A phenylalanine on a helix, flanked by leucine, valine and methionine, is the most distinctive residue of this site on PrtN, the pyocin activator protein from Pseudomonadota. The binder is a nanobody, and residues are numbered sequentially along each chain. All structures here are computed, and every change in binding is a prediction rather than a measurement.

Target sequence: MECTTLKTVFLLMAQYDARAVIPIEWVARDFFSHLTADNLVRKISAGAIALPLVRMEDSVRSAKGISLLDLAAYIDRRVEAARKECRQLTGQGGR

Starting nanobody: DVQLVESGGGSVQAGGSLRLSCAASGRTSSIWIMAWFRQAPGKEREFVVAIDPKSGDTSYADSVKGRFTISVDNAKDTVYLQMNSLKPEDTAVYYCAALPKPYDPAKLFDYWGLGTQVTVSS

The predicted pose of the binder on its target:
């Protein structure tokens, strides 16, 4: 019985019309609103944000994006890390 | 190694209903998510609905919410799309698709049916 949360992949499919690769500009707008798209690309390239960057060609001017499935997995990892921190701060850690 | 066969397409007047079926065969235990897409002439293929057959979780495109309902018969490895209050804008070839586990992050859906035509006349 799955009654607690809707899968992140399903939310992203609804939001992005199930596109396989989400344009980097949309990812920045929707999930990294404190960053420009260029800043997001720089942080990803430096390894500060653990998201694989998809380049549509080998050119530096190539369109860039993030796999919908990789974005869903990234969001799930951030949510789980936040839940673990919350449990530790409220004394529910150690299980 | 998964095959998908759609059926139930046809012609109907606006306001009418149709029910599509997608029968899966082969390594069906590997299927994580099943979905319907559609493609109208001269347009790109668009997402309609997805379902996780095991949990029953669904996700609908806004354009079909409240009019379309997806369901599954796990004994038959078949998903159904009940399409109500049909509009001429719903005219398209409807495709069934499956997303397996393990999956390739560079793709979304690996397996596709050949499609079934739905025509809604005004």
């Amino acid at each position: 019985m799955e009654c607690t949360t809707l899968k992140t992949v399903f939310l992203l499919m609804a939001q992005y019309d199930a596109r396989a690769v989400i344009p980097i500009e949309w990812v920045a707008r929707d999930f990294f609103s404190h960053l420009t798209a260029d800043n997001l690309v720089r942080k990803i390239s430096a390894g500060a944000i653990a998201l694989p960057l998809v380049r549509m060609e080998d050119s530096v001017r190539s369109a860039k994006g993030i796999s919908l499935l990789d974005l869903a997995a990234y969001i799930d990892r951030r949510v789980e890390a936040a839940r673990k921190e919350c449990r530790q701060l409220t004394g529910q850690g150690g299980r | 190694d998964v095959q998908l066969v759609e059926s139930g397409g046809g012609s109907v007047q606006a306001g009418g209903s149709l029910r599509l079926s997608c029968a899966a065969s082969g390594r069906t235990s590997s299927i994580w998510i099943m979905a319907w897409f559609r493609q109208a002439p001269g347009k790109e293929r668009e997402f309609v609905v997805a379902i996780d057959p095991k949990s029953g979780d669904t996700s609908y495109a806004d354009s079909v919410k409240g009019r379309f309902t997806i369901s599954v018969d796990n004994a038959k490895d078949t998903v159904y799309l009940q399409m109500n209050s049909l509009k001429p804008e719903d005219t398209a070839v409807y495709y069934c698709a499956a997303l397996p586990k393990p999956y390739d992050p560079a793709k979304l859906f690996d397996y596709w049916g050949l499609g079934t035509q739905v025509t809604v006349s005004s």

Each variant makes replacements in the working design, the best nanobody so far, and is compared with it. The residues being replaced are always the binder's, and those they touch are the target's.

Problem. Ser59 in CDR2 touches the target's Phe10 and hydrogen-bonds to its backbone. Leu108 in CDR3 lies against Met13, Ala18, Ala20 and Leu69. What do S59V and L108Y do?

Solution. Predicted binding is improved, and this becomes the working design. Val59 trades the hydrogen bond for contact with Ala14, while Tyr108 keeps leucine's partners, adds Arg19 and hydrogen-bonds to the Ala18 backbone. Together these gains probably outweigh the losses, which include the binder's Pro105 backbone bond to Ser67.

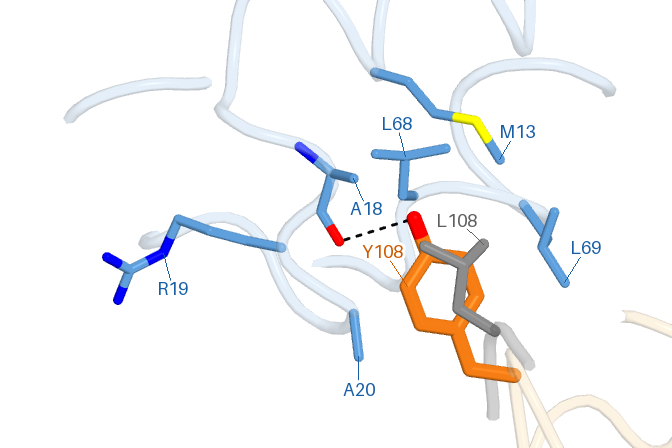
L108Y near Met13, Ala18 and Leu69, with the old side chain gray, the new one orange and target residues blue. Each close-up shows one of several predicted models, with close polar atoms joined by dashes; a bond that most other predictions lack is treated as absent in the text.

Problem. In CDR3, Tyr103 touches Leu69, and Tyr108 spans Met13, Ala18 to Ala20 and Leu69. How do Y103L and Y108E fare?

Solution. They are predicted to be very damaging, and no reliable complex emerges. Glutamate may be putting a charge on a largely nonpolar patch.

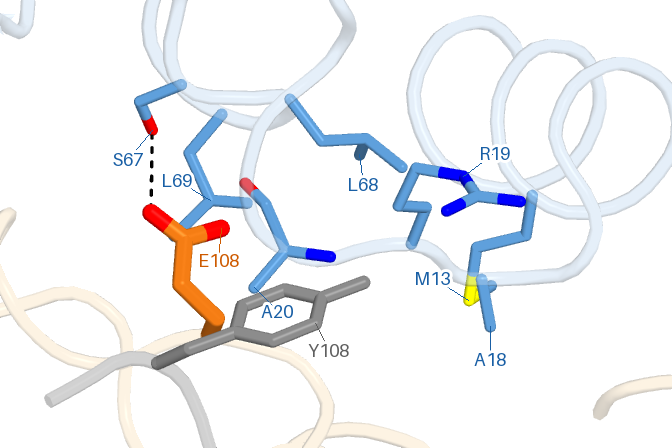
Y108E among Met13, Ala18, Arg19 and Leu69.

Problem. In CDR2, Asp57 forms a salt bridge with Lys7 and touches Phe10, while Val59 meets Phe10 and Ala14. What follows from D57W and V59W?

Solution. Predicted binding is greatly reduced, and the placement becomes uncertain. Two tryptophans may be too bulky against this helix.

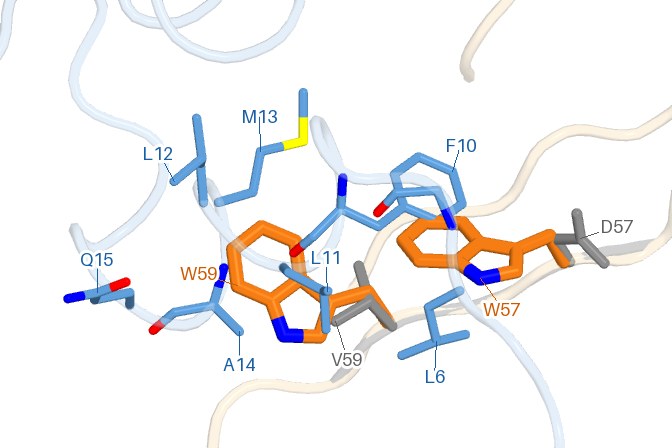
D57W and V59W, overlaid on the earlier pose near Lys7, Phe10 and Ala14.

Problem. Asp57 pairs with Lys7, and Leu99 in CDR3 rests on Leu69. What is the effect of D57N and L99M?

Solution. Predicted binding is essentially unchanged, so the working design stays. Met99 still reaches Leu69, while Asn57 only grazes Leu6 and Phe10. The binder's Trp32 lets go of Val9, and its Asp52 loosens against Lys7. The Asp57 salt bridge appears dispensable.

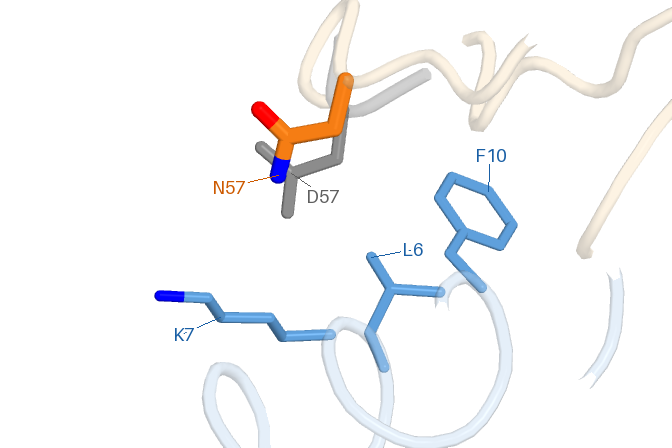
D57N beside Leu6, Lys7 and Phe10.

Problem. Asp52 in CDR2 also forms a salt bridge with Lys7, whereas Asp110 in CDR3 has no steady partner. What comes of D52S and D110S?

Solution. The pair is predicted to be advantageous and is carried forward. Ser52 and the binder's Trp32 and Ile33 now meet Leu6, and its Lys101 pairs with Glu2, though Ser110 remains out of contact. Asp57 loses its bridge to Lys7, and Tyr108 its contact with Met13. A smaller, uncharged residue at 52 may let Leu6 settle closer.

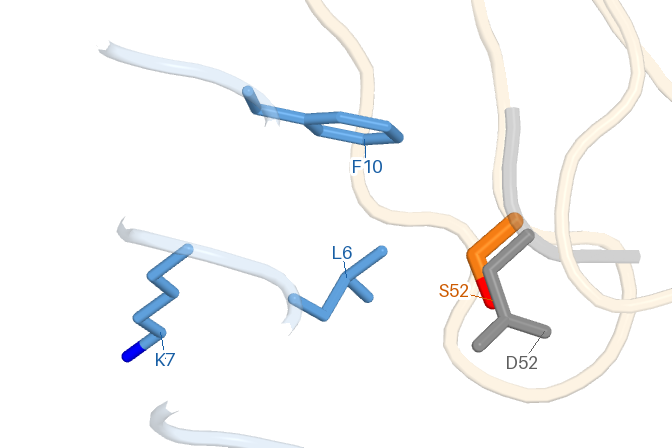
D52S with Leu6, Lys7 and Phe10.

Problem. Trp32 in CDR1 covers Thr5 and Leu6, and Tyr108 hydrogen-bonds to the Ala18 backbone. How does the design respond to W32Y and Y108R?

Solution. Predicted binding is sharply reduced, with no trustworthy pose. Tyrosine offers Leu6 less surface, and arginine may sit poorly near the target's Arg19.

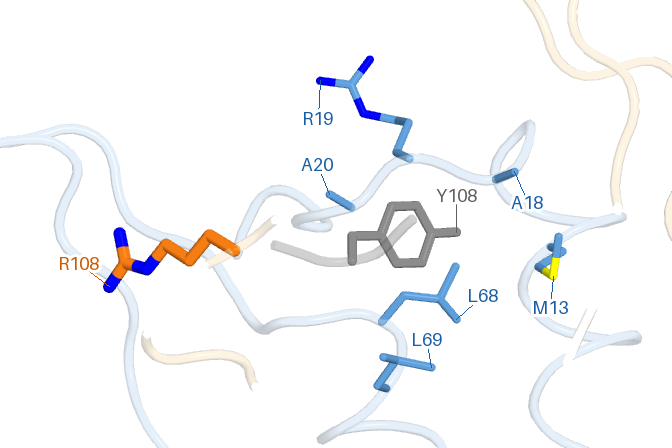
Y108R, overlaid on the earlier pose near Ala18, Arg19 and Leu69.

Problem. Ser52 touches Leu6, and Val59 touches Phe10. What happens with S52K and V59L?

Solution. The variant is predicted to be highly damaging, and its position on the target is unresolved. Both side chains grow, perhaps crowding the helix, and the lysine may repel the target's Lys7.

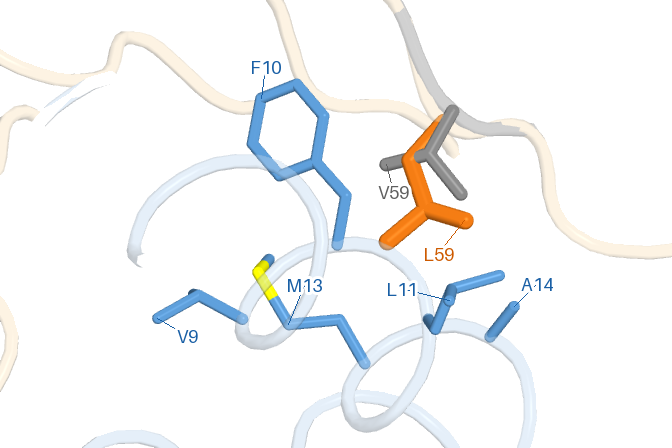
V59L, overlaid on the earlier pose near Phe10, Met13 and Ala14.

Problem. Asp57 lies against Leu6 and Phe10, and Tyr108 against Ala18 to Ala20 and Leu69. Where do D57Y and Y108W lead?

Solution. Predicted binding is greatly reduced. Tyr57 adds Lys7, and Trp108 keeps the backbone bond and gains Met13 and Leu68 while leaving Arg19. However, the binder's Phe37 loses Ala18 and its Phe109 loses Met13, so the larger rings may be displacing useful neighbors.

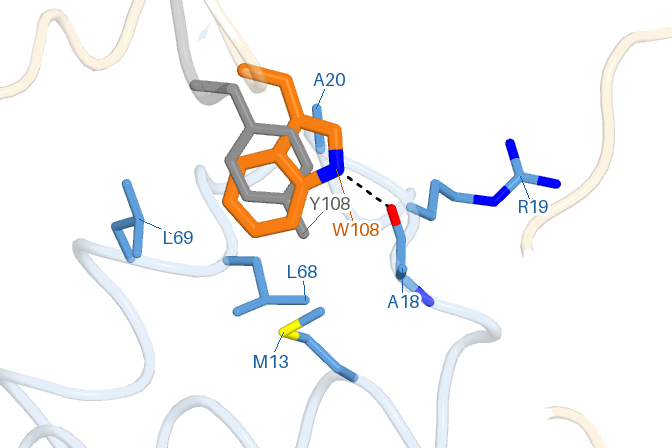
Y108W among Met13, Ala18, Leu68 and Leu69.

Problem. Ser52 sits by Leu6, and Tyr108 bonds to the Ala18 backbone. What do the nonpolar replacements S52V and Y108M bring?

Solution. They are predicted to be severely damaging, leaving no dependable pose. Methionine lacks tyrosine's ring and hydroxyl, and branched valine may fit poorly at 52.

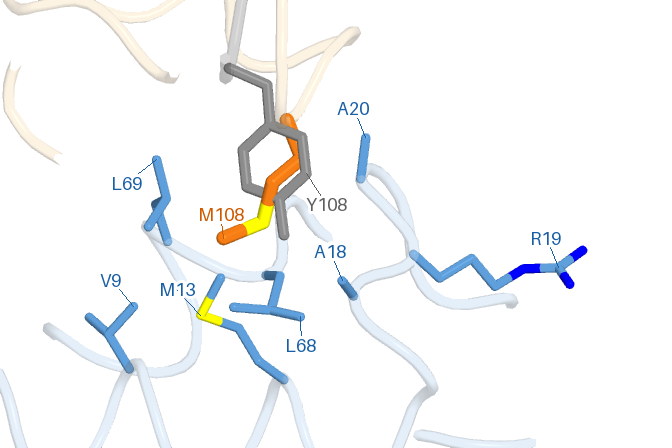
Y108M near Met13, Ala18 and Leu69.

Problem. With the same contacts in place, at Leu6 and around Ala18, how do S52R and Y108L compare?

Solution. Predicted binding is much reduced. Arg52 still touches Leu6, but the binder's Leu99 leaves Leu69. Leu108 resumes its original contacts, without Arg19 or the Ala18 bond. This is consistent with tyrosine mattering, though arginine may share the blame.

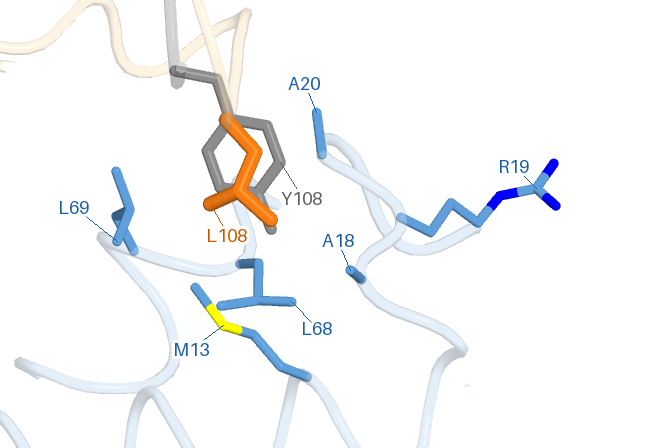
Y108L with Met13, Ala18, Ala20 and Leu69.

Problem. Ile51 in CDR2 only brushes Phe10, while Tyr108 stretches from the Ala18 loop to Leu69. What results from I51W and Y108V?

Solution. The predicted effect is very damaging. Trp51 remains marginal, and Val108 retains only Ala20, apparently too short to span the patch. New contacts from the binder's Phe47 to Ala14 and the Asp17 backbone do not compensate.

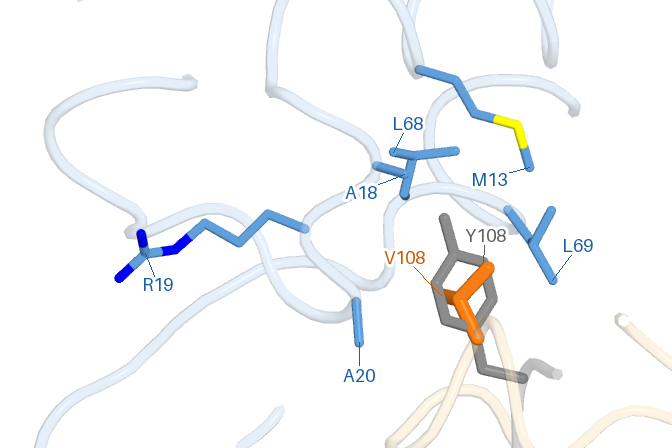
Y108V facing Ala18, Ala20 and Leu69.

Problem. Ile33 in CDR1 contacts Leu6 and Phe10, and Leu99 contacts Leu69. How do I33L and L99T turn out?

Solution. Predicted binding is strongly reduced, and no convincing arrangement is found. Isoleucine's shape may matter, or the shorter, more polar threonine may suit Leu69 poorly.

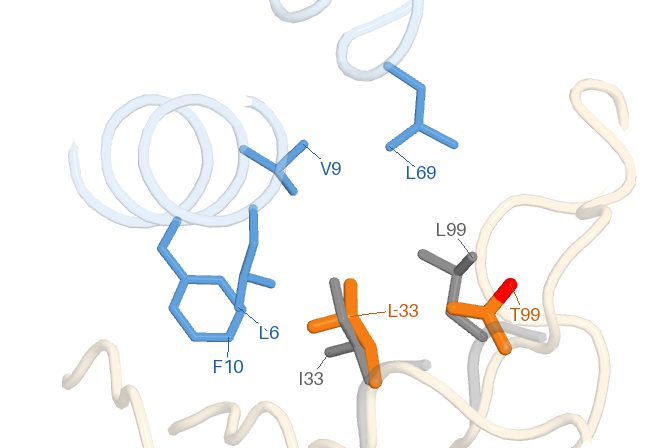
I33L and L99T, overlaid on the earlier pose near Leu6, Phe10 and Leu69.

Problem. Neither Lys54 in CDR2 nor Pro102 in CDR3 steadily touches the target. What do K54D and P102S do?

Solution. Predicted binding is improved, giving a new working design. Neither new residue makes steady contact. The binder's Phe47 gains a backbone hydrogen bond to Asp17, while its Leu99 and Tyr103 withdraw from Leu69 and its Lys101 from Glu2. These contacts do not clearly explain the gain, which may reflect altered charge or loop shape.

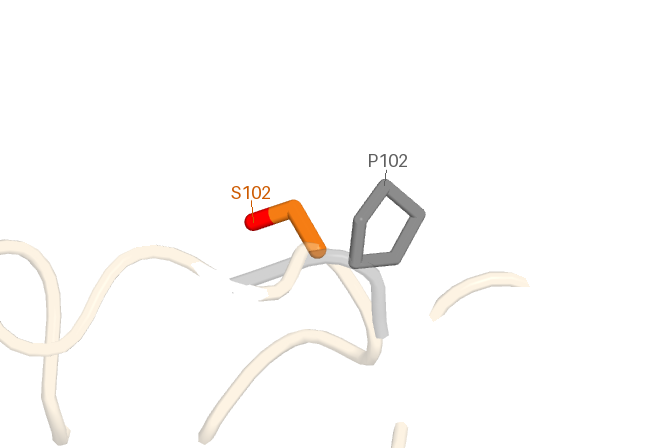
P102S, with no target residue near enough to draw.

Problem. Leu99 now just grazes Met13 and Leu69, and Tyr103 has no steady partner. What should be expected of L99D and Y103W?

Solution. They are predicted to be very damaging, and the pose is unreliable. Even with little direct contact, position 99 may be too close to nonpolar surface for a charge.

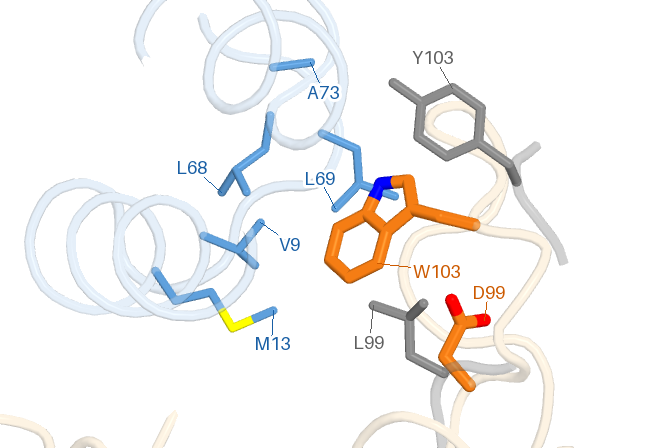
L99D and Y103W, overlaid on the earlier pose near Met13, Leu68 and Leu69.

Problem. Asp57 touches Leu6, and Leu99 skims Met13 and Leu69. What is the outcome of D57N with L99I?

Solution. Predicted binding is greatly reduced, and the nanobody docks differently. Asn57 meets Ala18 and bonds to the Asp17 backbone, while Ile99 meets Phe10 and Ala14. Since D57N was tolerated alongside methionine, isoleucine's branching is a suspect, although the working design has changed since then.

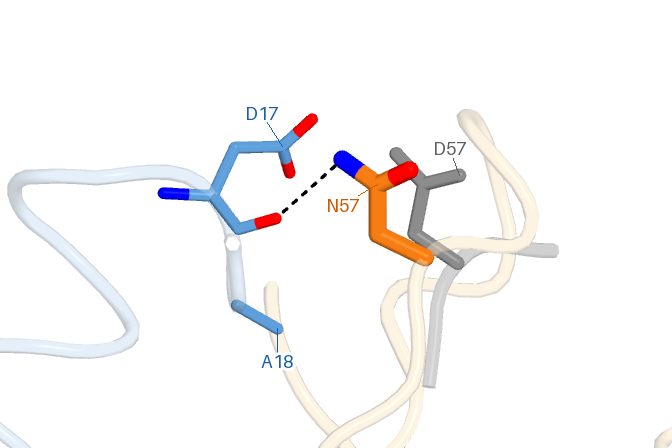
D57N near Asp17 and Ala18, with the two binders superimposed.

Problem. Next to Asp57 and its Leu6 contact, Thr58 lightly brushes Phe10. How do D57G and T58E perform?

Solution. The pair is predicted to be highly damaging. Both new residues merely skim Phe10, and position 57 loses Leu6. That loss, or glycine's flexibility, may unsettle CDR2.

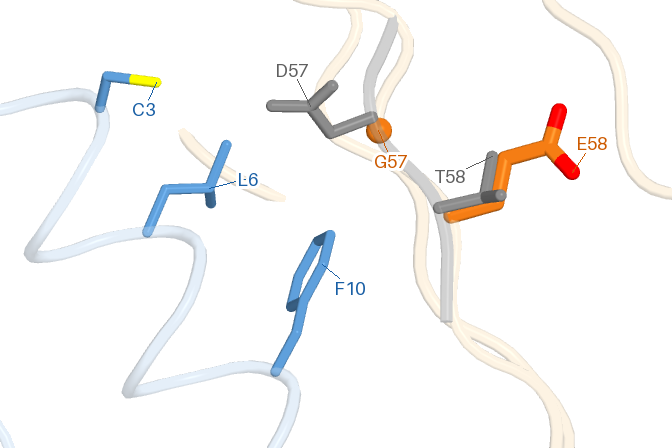
D57G and T58E near Leu6 and Phe10.

Problem. Val59 rests on Phe10, and Pro105 in CDR3 on Asp70. What follows from V59W and P105Q?

Solution. Predicted binding is sharply reduced, with no credible placement. Tryptophan may again crowd the helix, and losing proline may loosen CDR3.

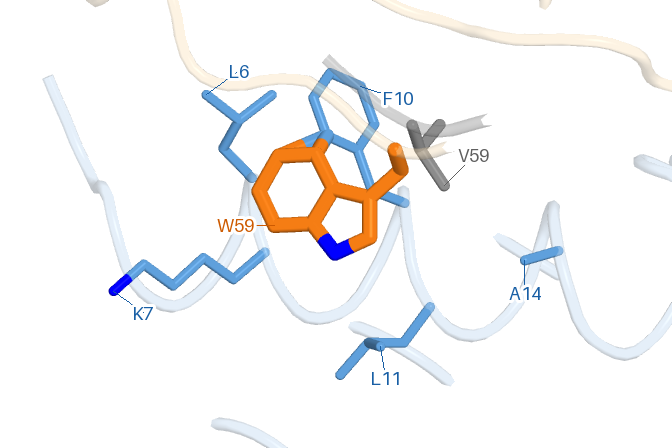
V59W beside Phe10, Leu11 and Ala14.

Problem. Ile33 lies against Leu6 and Phe10, and Tyr108 covers its usual patch, now including Met13. What happens with I33R and Y108R?

Solution. These are predicted to be severely damaging, and the complex is poorly defined. Both put positive charge against mostly nonpolar surface, a likely mismatch.

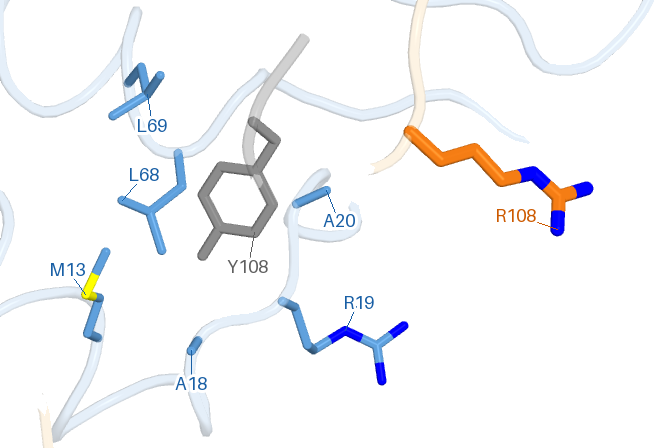
Y108R, overlaid on the earlier pose near Met13, Arg19 and Leu69.

Problem. Thr58 makes only glancing contact with Phe10, and Tyr103 has no steady contact. What do T58F and Y103N change?

Solution. They are predicted to be tolerated, with no clear gain, so the working design stays. Phe58 still only brushes Phe10 and Asn103 finds no partner, suggesting that both positions are peripheral here.

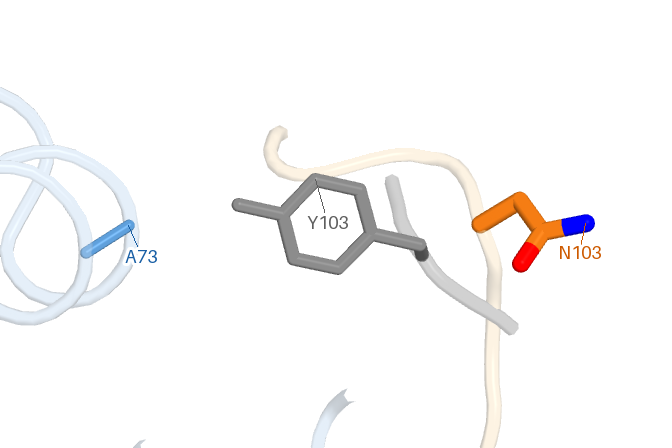
Y103N near the target's Ala73.

The best design overall carries S59V, L108Y, D52S, D110S, K54D and P102S. Its modelled interface is confident, and its predicted binding is greatly improved over the start.

Final nanobody: DVQLVESGGGSVQAGGSLRLSCAASGRTSSIWIMAWFRQAPGKEREFVVAISPDSGDTVYADSVKGRFTISVDNAKDTVYLQMNSLKPEDTAVYYCAALPKSYDPAKYFSYWGLGTQVTVSS

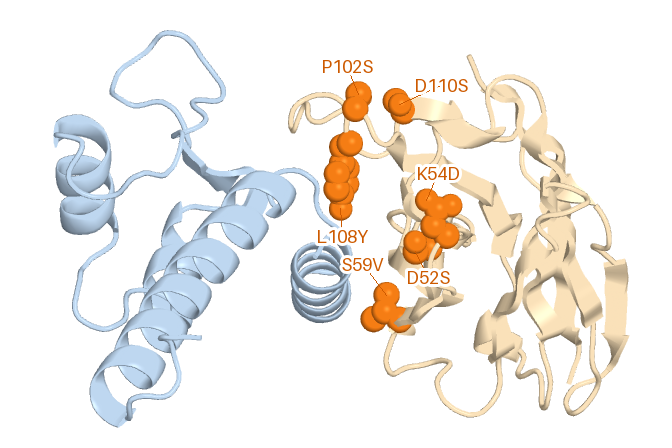
The final complex, with the target pale blue, the binder pale orange and side chains that differ from the start as orange spheres.

The predictions favor close, mostly nonpolar coverage of this target. Its Leu6 is met by the binder's Trp32, Ile33, Ser52 and Asp57, and its Phe10 by Ile33, Ala50 and Val59. Compact side chains seem to suit 52 and 59, and salt bridges to Lys7 appear unnecessary. The binder's aromatic Phe37, Phe47 and Phe109 cover Met13 and the Asp17–Ala18 loop between them, and Pro105 rests on Asp70. At 108 the predictions favor tyrosine, which reaches Met13, Ala18 to Ala20 and Leu69 while hydrogen-bonding to the Ala18 backbone.

The predictions disfavor charges at 33, 99 or 108, bulk at 52 or 59, large rings at 57, and any of the tested substitutes for Tyr108. Because every variant combines two replacements, these are patterns across variants, and no single replacement can be given the credit or blame.